# Mutations in a minibinder against a DUF4440 domain-containing protein

The target was a DUF4440 domain-containing protein from Archangiaceae: MADREEDLVTTADEAQLRQLEQDMFSAIRTRDRQLLESILDERFELRVPGSPTADRAGFIGAILAIPGTILSVESDDLRVHVYGDVGVLTGRQHARVRLEDGTIVDDVGAFTDIALNGGWFSLTASPCQPPPDSSRARLGFTSAAAWGDG

The starting binder had 67 residues: SKPWRILARLELPPSFKPRPYTDEEIEAMNELVIEAAREAGRLMKSGRPEDRERAVRILRDAEKELQ

Predicted complex (target, then binder):
Amino acid sequence: MADREEDLVTTADEAQLRQLEQDMFSAIRTRDRQLLESILDERFELRVPGSPTADRAGFIGAILAIPGTILSVESDDLRVHVYGDVGVLTGRQHARVRLEDGTIVDDVGAFTDIALNGGWFSLTASPCQPPPDSSRARLGFTSAAAWGDG
Amino acid sequence: SKPWRILARLELPPSFKPRPYTDEEIEAMNELVIEAAREAGRLMKSGRPEDRERAVRILRDAEKELQ
Repeated sequence: MADREEDLVTTADEAQLRQLEQDMFSAIRTRDRQLLESILDERFELRVPGSPTADRAGFIGAILAIPGTILSVESDDLRVHVYGDVGVLTGRQHARVRLEDGTIVDDVGAFTDIALNGGWFSLTASPCQPPPDSSRARLGFTSAAAWGDG
Repeated sequence: SKPWRILARLELPPSFKPRPYTDEEIEAMNELVIEAAREAGRLMKSGRPEDRERAVRILRDAEKELQ
């Protein structure tokens, strides 16, 4: 009973989370670093069983480094659960990539995304104004180095 | 324009396992994450920073159990 009432109350949040996932797919397909950084929390972690955990910069860097053109990124069976300021999205991601040699790779895998409303950045307020070189001090990766081309 | 952000992703690529994950295995993994999310959601209702830190730790612990 309580779980059903939470589902009804969270219909608007569910729609927002579905849109967030669509924006993520689009940002991956277009390799839009700025959009990816706006979608992924600064404490984001990618976990793939059997692989080291990647942070936000590592995940974005890997996407930017894929050699070729990302033709499509989509999901089926996308399910959304909302518990206050926490959301869980599950589904299967279908990604098609045309490699530099023309080969098309069609990758399908299950995923589970955990989302937070309000993000993590609000926990620690910095009183300092951004330094003038904030735009030059990109994360630990330069776009050229992470993407394999300068 | 709500400030939802993705904190974590678990990907289950079939190539690392001799067989694909079954639907039952995937559902069991999802149930663990969902239960952690329910508890984290309750904790975050207070708005206190320490409760948000604990909520994130709960979510992280659930993710690590799946890895």

The site centred on the target's strands. The binder's single strand made backbone hydrogen bonds with target E45 and R47 on one side and with A110, T112, I114 and L116 on the other. Its first helix lay across target Y83, V88 and T90, and its second ran past target R43, E45 and R47. All structures and changes in binding were computed, and none was measured.

## I to S at position 6

Changing I to S at position 6 left predicted affinity about the same. In the binder's strand, isoleucine had contacted target L20, M24, I39, L40, F44 and D113. Serine kept only the F44 contact and the backbone hydrogen bonds to I39 and D41, suggesting that backbone pairing sufficed here.

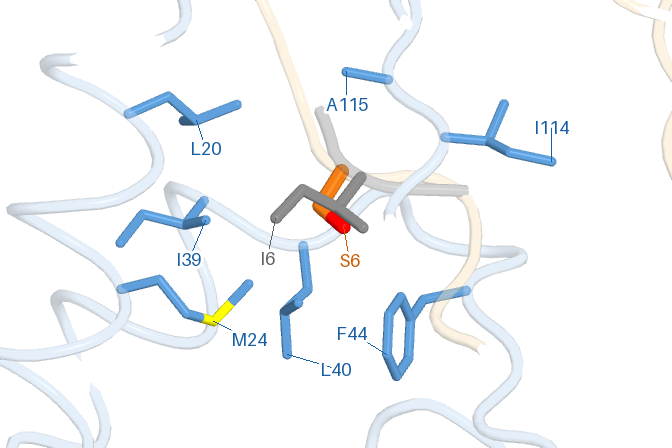
I to S at position 6, with the old side chain gray, the new one orange, and target residues including L20, M24 and F44 blue. Each close-up shows one of several predicted models, with close polar atoms joined by dashes; a bond that most other predictions lack is treated as absent in the text.

## L to Y at position 66

Computed binding held steady with L to Y at position 66. Both side chains, at the end of the second helix, only grazed target P49, so the ring added no appreciable contact.

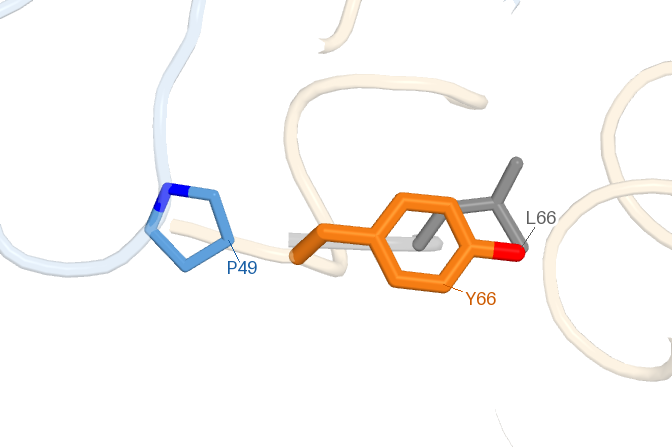
L to Y at position 66, beside target P49.

## I to Y at position 26 and I to T at position 34

The mutant with I to Y at position 26 and I to T at position 34 underperformed badly in silico. In the first helix, I26 had skimmed target A110, whereas tyrosine lay against G91 and A110 and hydrogen-bonded to D77. The smaller binder T34 kept target Y83 but lost H81. Either extra bulk or lost hydrophobic cover could have been responsible.

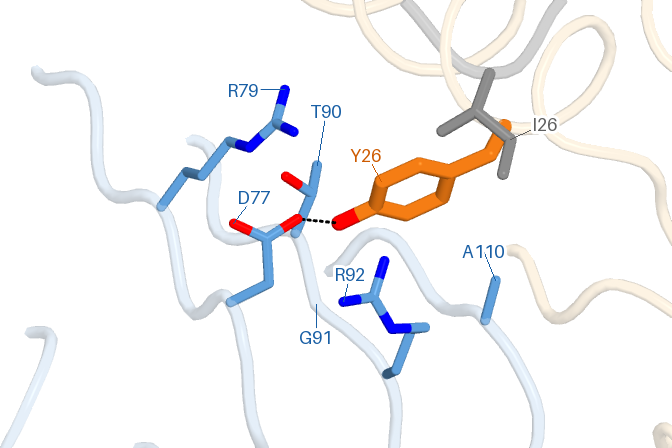
I to Y at position 26, with target D77, G91 and A110.

## A to G at position 8 and A to V at position 62

With A to G at position 8 and A to V at position 62, predicted affinity was higher, and both were carried forward. In the strand, glycine kept the backbone hydrogen bond to target I114 but gave up alanine's side-chain contact with it. Binder position 62 had no stable target contact before or after, so valine may have acted within the binder. Neither mutation was tested alone.

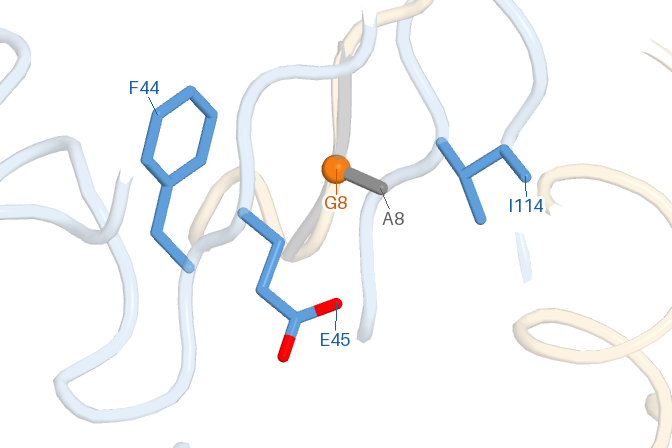
A to G at position 8, with target F44, E45 and I114.

## G to S at position 8 and R to K at position 52

Combining G to S at position 8 with R to K at position 52 roughly matched the best design so far in silico. Serine preserved the backbone bond to target I114. In the second helix, lysine traded arginine's hydrogen bond to the target N117 backbone for contact with W120 and F121. Neither mutation was kept.

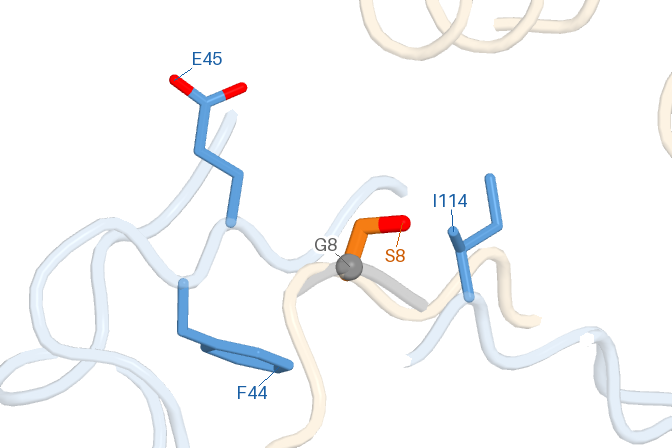
G to S at position 8, with target F44, E45 and I114.

## L to K at position 12

By the model, L to K at position 12 left the design about as likely to bind. This strand residue lost target P49 but retained its contact and backbone bond with A110. Binder Y21 now reached P49, perhaps compensating.

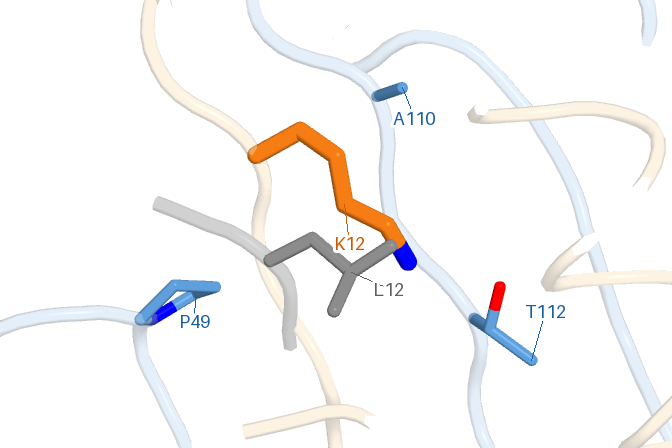
L to K at position 12, with target P49, A110 and T112.

## L to Y at position 59

Computed binding went down sharply with L to Y at position 59. From the second helix, leucine had rested on target V86 and I114, but tyrosine retained only I114. Binder L12 and P13 also lost target P49 and V48, and binder N30 lost its hydrogen bond to target T112. The larger, more polar ring probably fitted this hydrophobic patch poorly and shifted the binder.

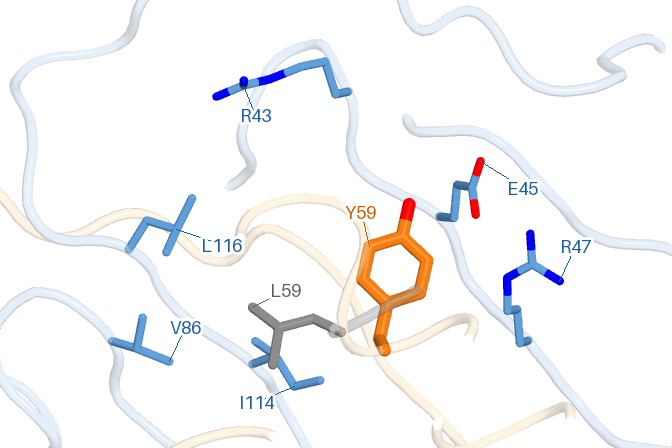
L to Y at position 59, with target V86, I114 and L116.

## R to E at position 52

Reversing a charge, R to E at position 52, made little difference to predicted affinity. A salt bridge with target R43 replaced the hydrogen bond to the target N117 backbone, apparently an even exchange.

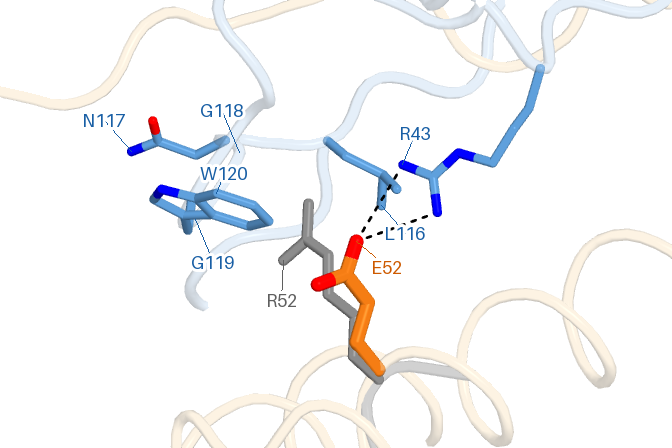
R to E at position 52, with target R43, N117 and W120.

## P to E at position 14

P to E at position 14 made the design far more likely to bind, by the model, and was carried forward. Proline, in the loop just beyond the strand, had hardly reached target V108. Glutamate settled against V108 and formed a backbone hydrogen bond with it, while binder Y21 gained contact with target P49. Proline lacks an amide hydrogen and restricts the backbone, so replacing it plausibly let the strand pairing extend.

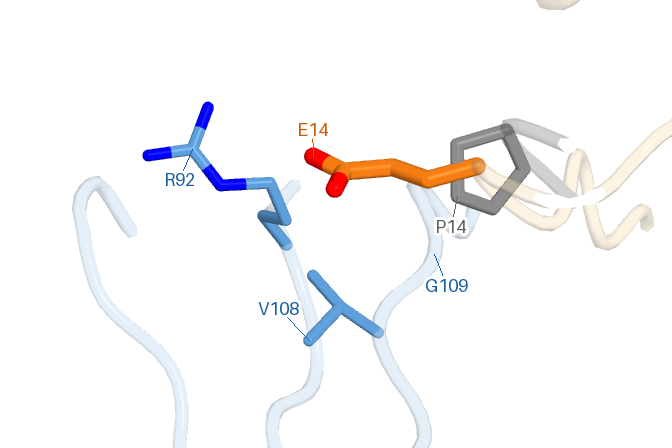
P to E at position 14, with target R92, V108 and G109.

## P to R at position 3

The mutant with P to R at position 3 performed on a par with the best design so far in silico. In the loop before the strand, arginine kept the backbone bond to target G118 and added a hydrogen bond to N117. That extra bond brought no evident benefit, and proline stayed.

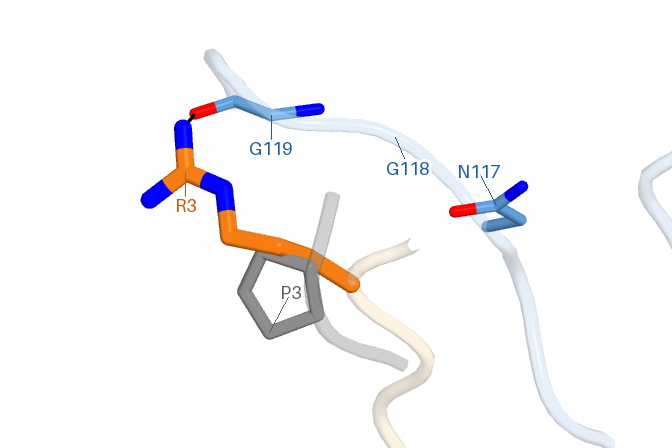
P to R at position 3, with target N117, G118 and G119.

## A to E at position 37 and E to D at position 53

Predicted affinity was much lower after A to E at position 37 and E to D at position 53. In the first helix, alanine had sat against target Y83, whereas glutamate hydrogen-bonded to the backbone of D85 and V86. Binder position 53 made only glancing contacts in either form. Farther away, binder E14 lost its backbone bond to target V108, and binder P13 and F16 lost target V48 and P49. Accommodating a long, charged residue at 37 may have displaced the binder, although the mutations were not separated.

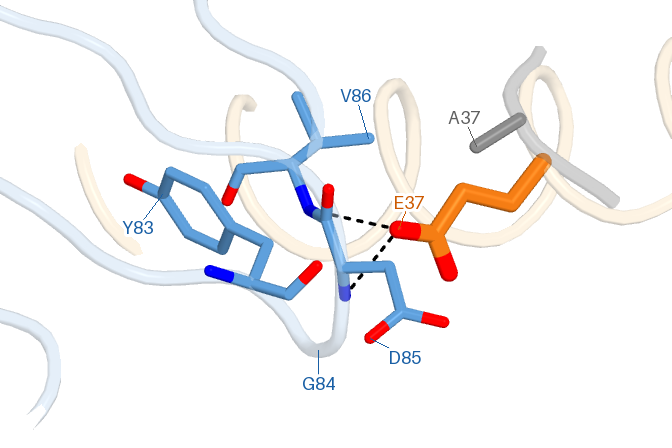
A to E at position 37, with the old binder laid onto the new pose near target Y83, D85 and V86.

## A to T at position 40 and R to P at position 52

Together, A to T at position 40 and R to P at position 52 sent computed binding steeply down. Threonine met target V86 more closely than alanine had. Proline touched target F121, whereas arginine had no stable contact in the best design so far. Binder E63 lost its salt bridge with target R47. Proline may have distorted the second helix, or the branched threonine may have strained the first.

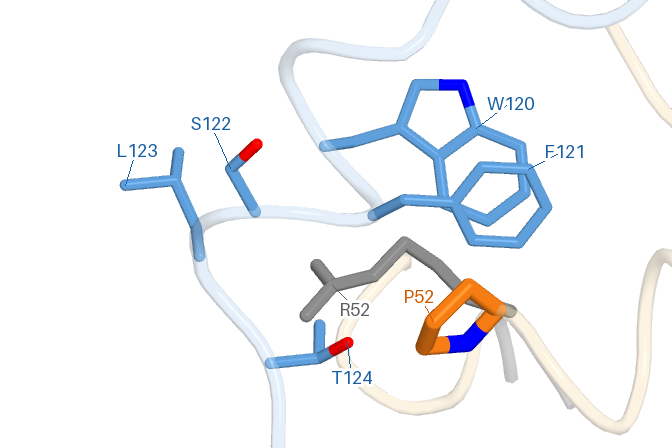
R to P at position 52, with target W120, F121 and L123.

## F to V at position 16

F to V at position 16 had little effect on predicted affinity and was not retained. Phenylalanine had leaned on target P49 from a binder loop. The shorter valine made no lasting target contact, which suggested that the ring was dispensable.

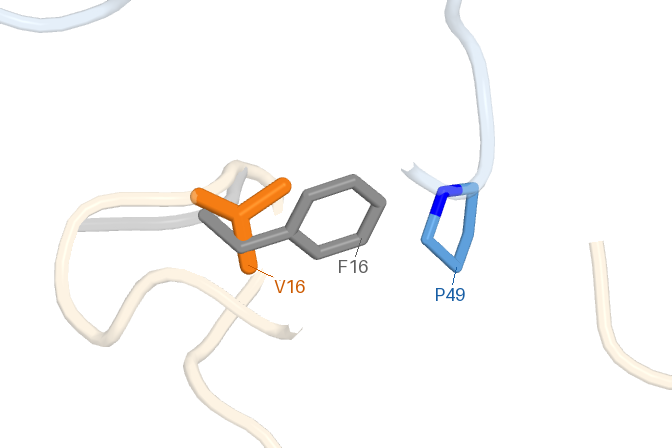
F to V at position 16, near target P49.

## A to W at position 37 and R to I at position 38

The model rated the mutant with A to W at position 37 and R to I at position 38 far less likely to bind. Both original residues had contacted target Y83, but the mutant could not be placed reliably, so its contacts were unknown. Tryptophan may have been too large for alanine's space, though the loss of arginine could also have mattered.

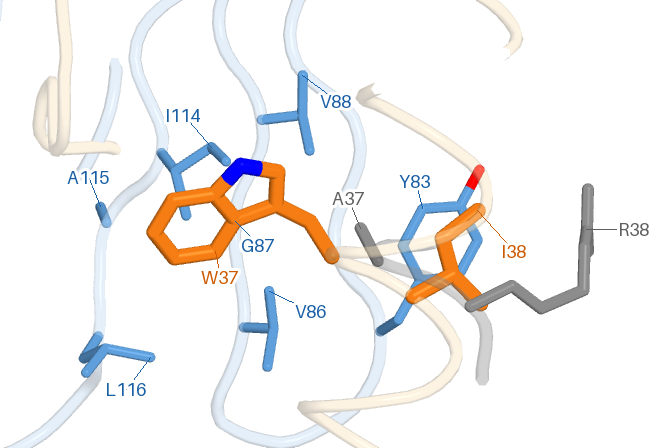
A to W at position 37 and R to I at position 38, with the mutant laid onto the earlier design's pose near target Y83, V86 and V88.

## I to L at position 26

I to L at position 26 lowered predicted affinity. Isoleucine lay against target A110 in the best design so far, and so did leucine, but binder Y21 lost target P49. The different branching may have repositioned the nearby binder chain, since the direct contact did not explain the decline.

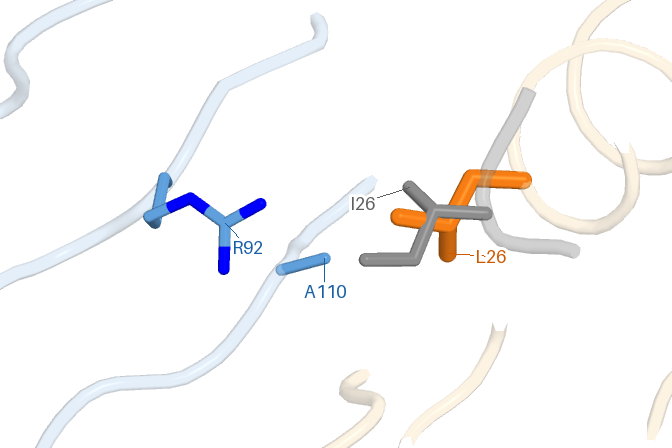
I to L at position 26, with target R92 and A110.

## F to L at position 16

The mutant with F to L at position 16 outperformed the best design so far in silico and replaced it. Leucine maintained the contact with target P49. Elsewhere, binder W4 gained target V82, and binder R52 hydrogen-bonded to the target G119 backbone. Leucine perhaps fitted better than the ring while offering reach that valine lacked, but the P49 contact alone did not explain the gain.

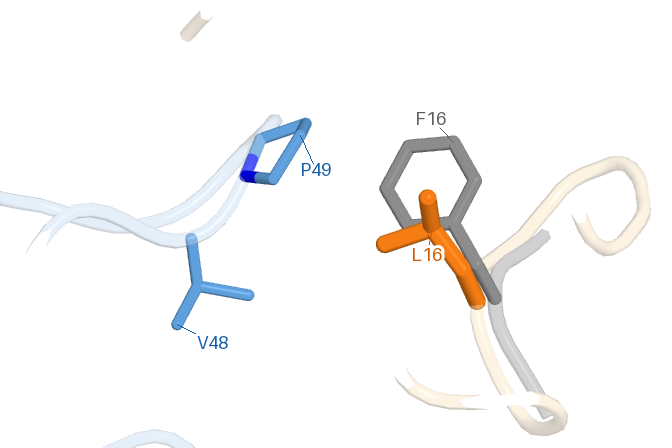
F to L at position 16, with target V48 and P49.

## Mutations at positions 8, 14, 16 and 62 combined

The best design overall had this sequence: SKPWRILGRLELPESLKPRPYTDEEIEAMNELVIEAAREAGRLMKSGRPEDRERAVRILRDVEKELQ

It carried A to G at position 8, P to E at position 14, F to L at position 16 and A to V at position 62. Its predicted affinity was far higher than that of the start. In its confidently modelled interface, binder E14 also formed a salt bridge with target R92.

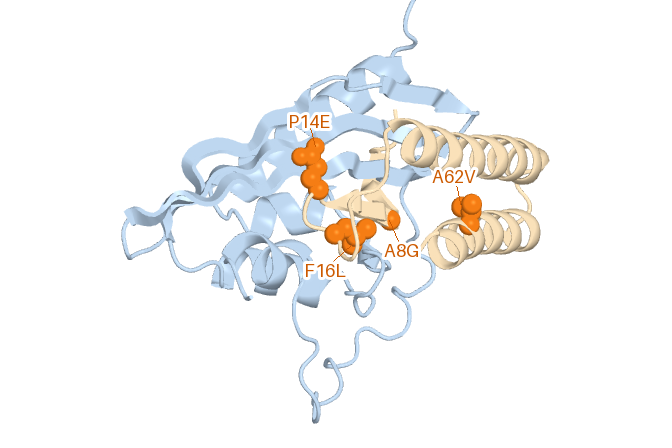
The final complex, with the target pale blue, the binder pale orange and the side chains that differ from the start as orange spheres.

## What the predictions favored

The predictions favored a binder strand paired along its backbone as far as target V108, with glutamate rather than proline at position 14. Binder W4 lay against target L17, V86 and A115, and binder R9 formed salt bridges with target E21 and D113, although neither was varied. Leucine did best at position 16 and isoleucine at 26, while G8 and V62 helped as a pair. Binder positions 3, 6, 12 and 66 tolerated the replacements tried, and 52 accepted either charge.

Where the helices covered target Y83, V86 and I114, the predictions favored a small alanine at 37 and aliphatic residues at 34 and 59. They argued directly against tyrosine at 59. Bulk or charge at 37, tyrosine at 26, threonine at 34 or 40, and proline at 52 also looked worth avoiding, though that evidence came only from double mutants.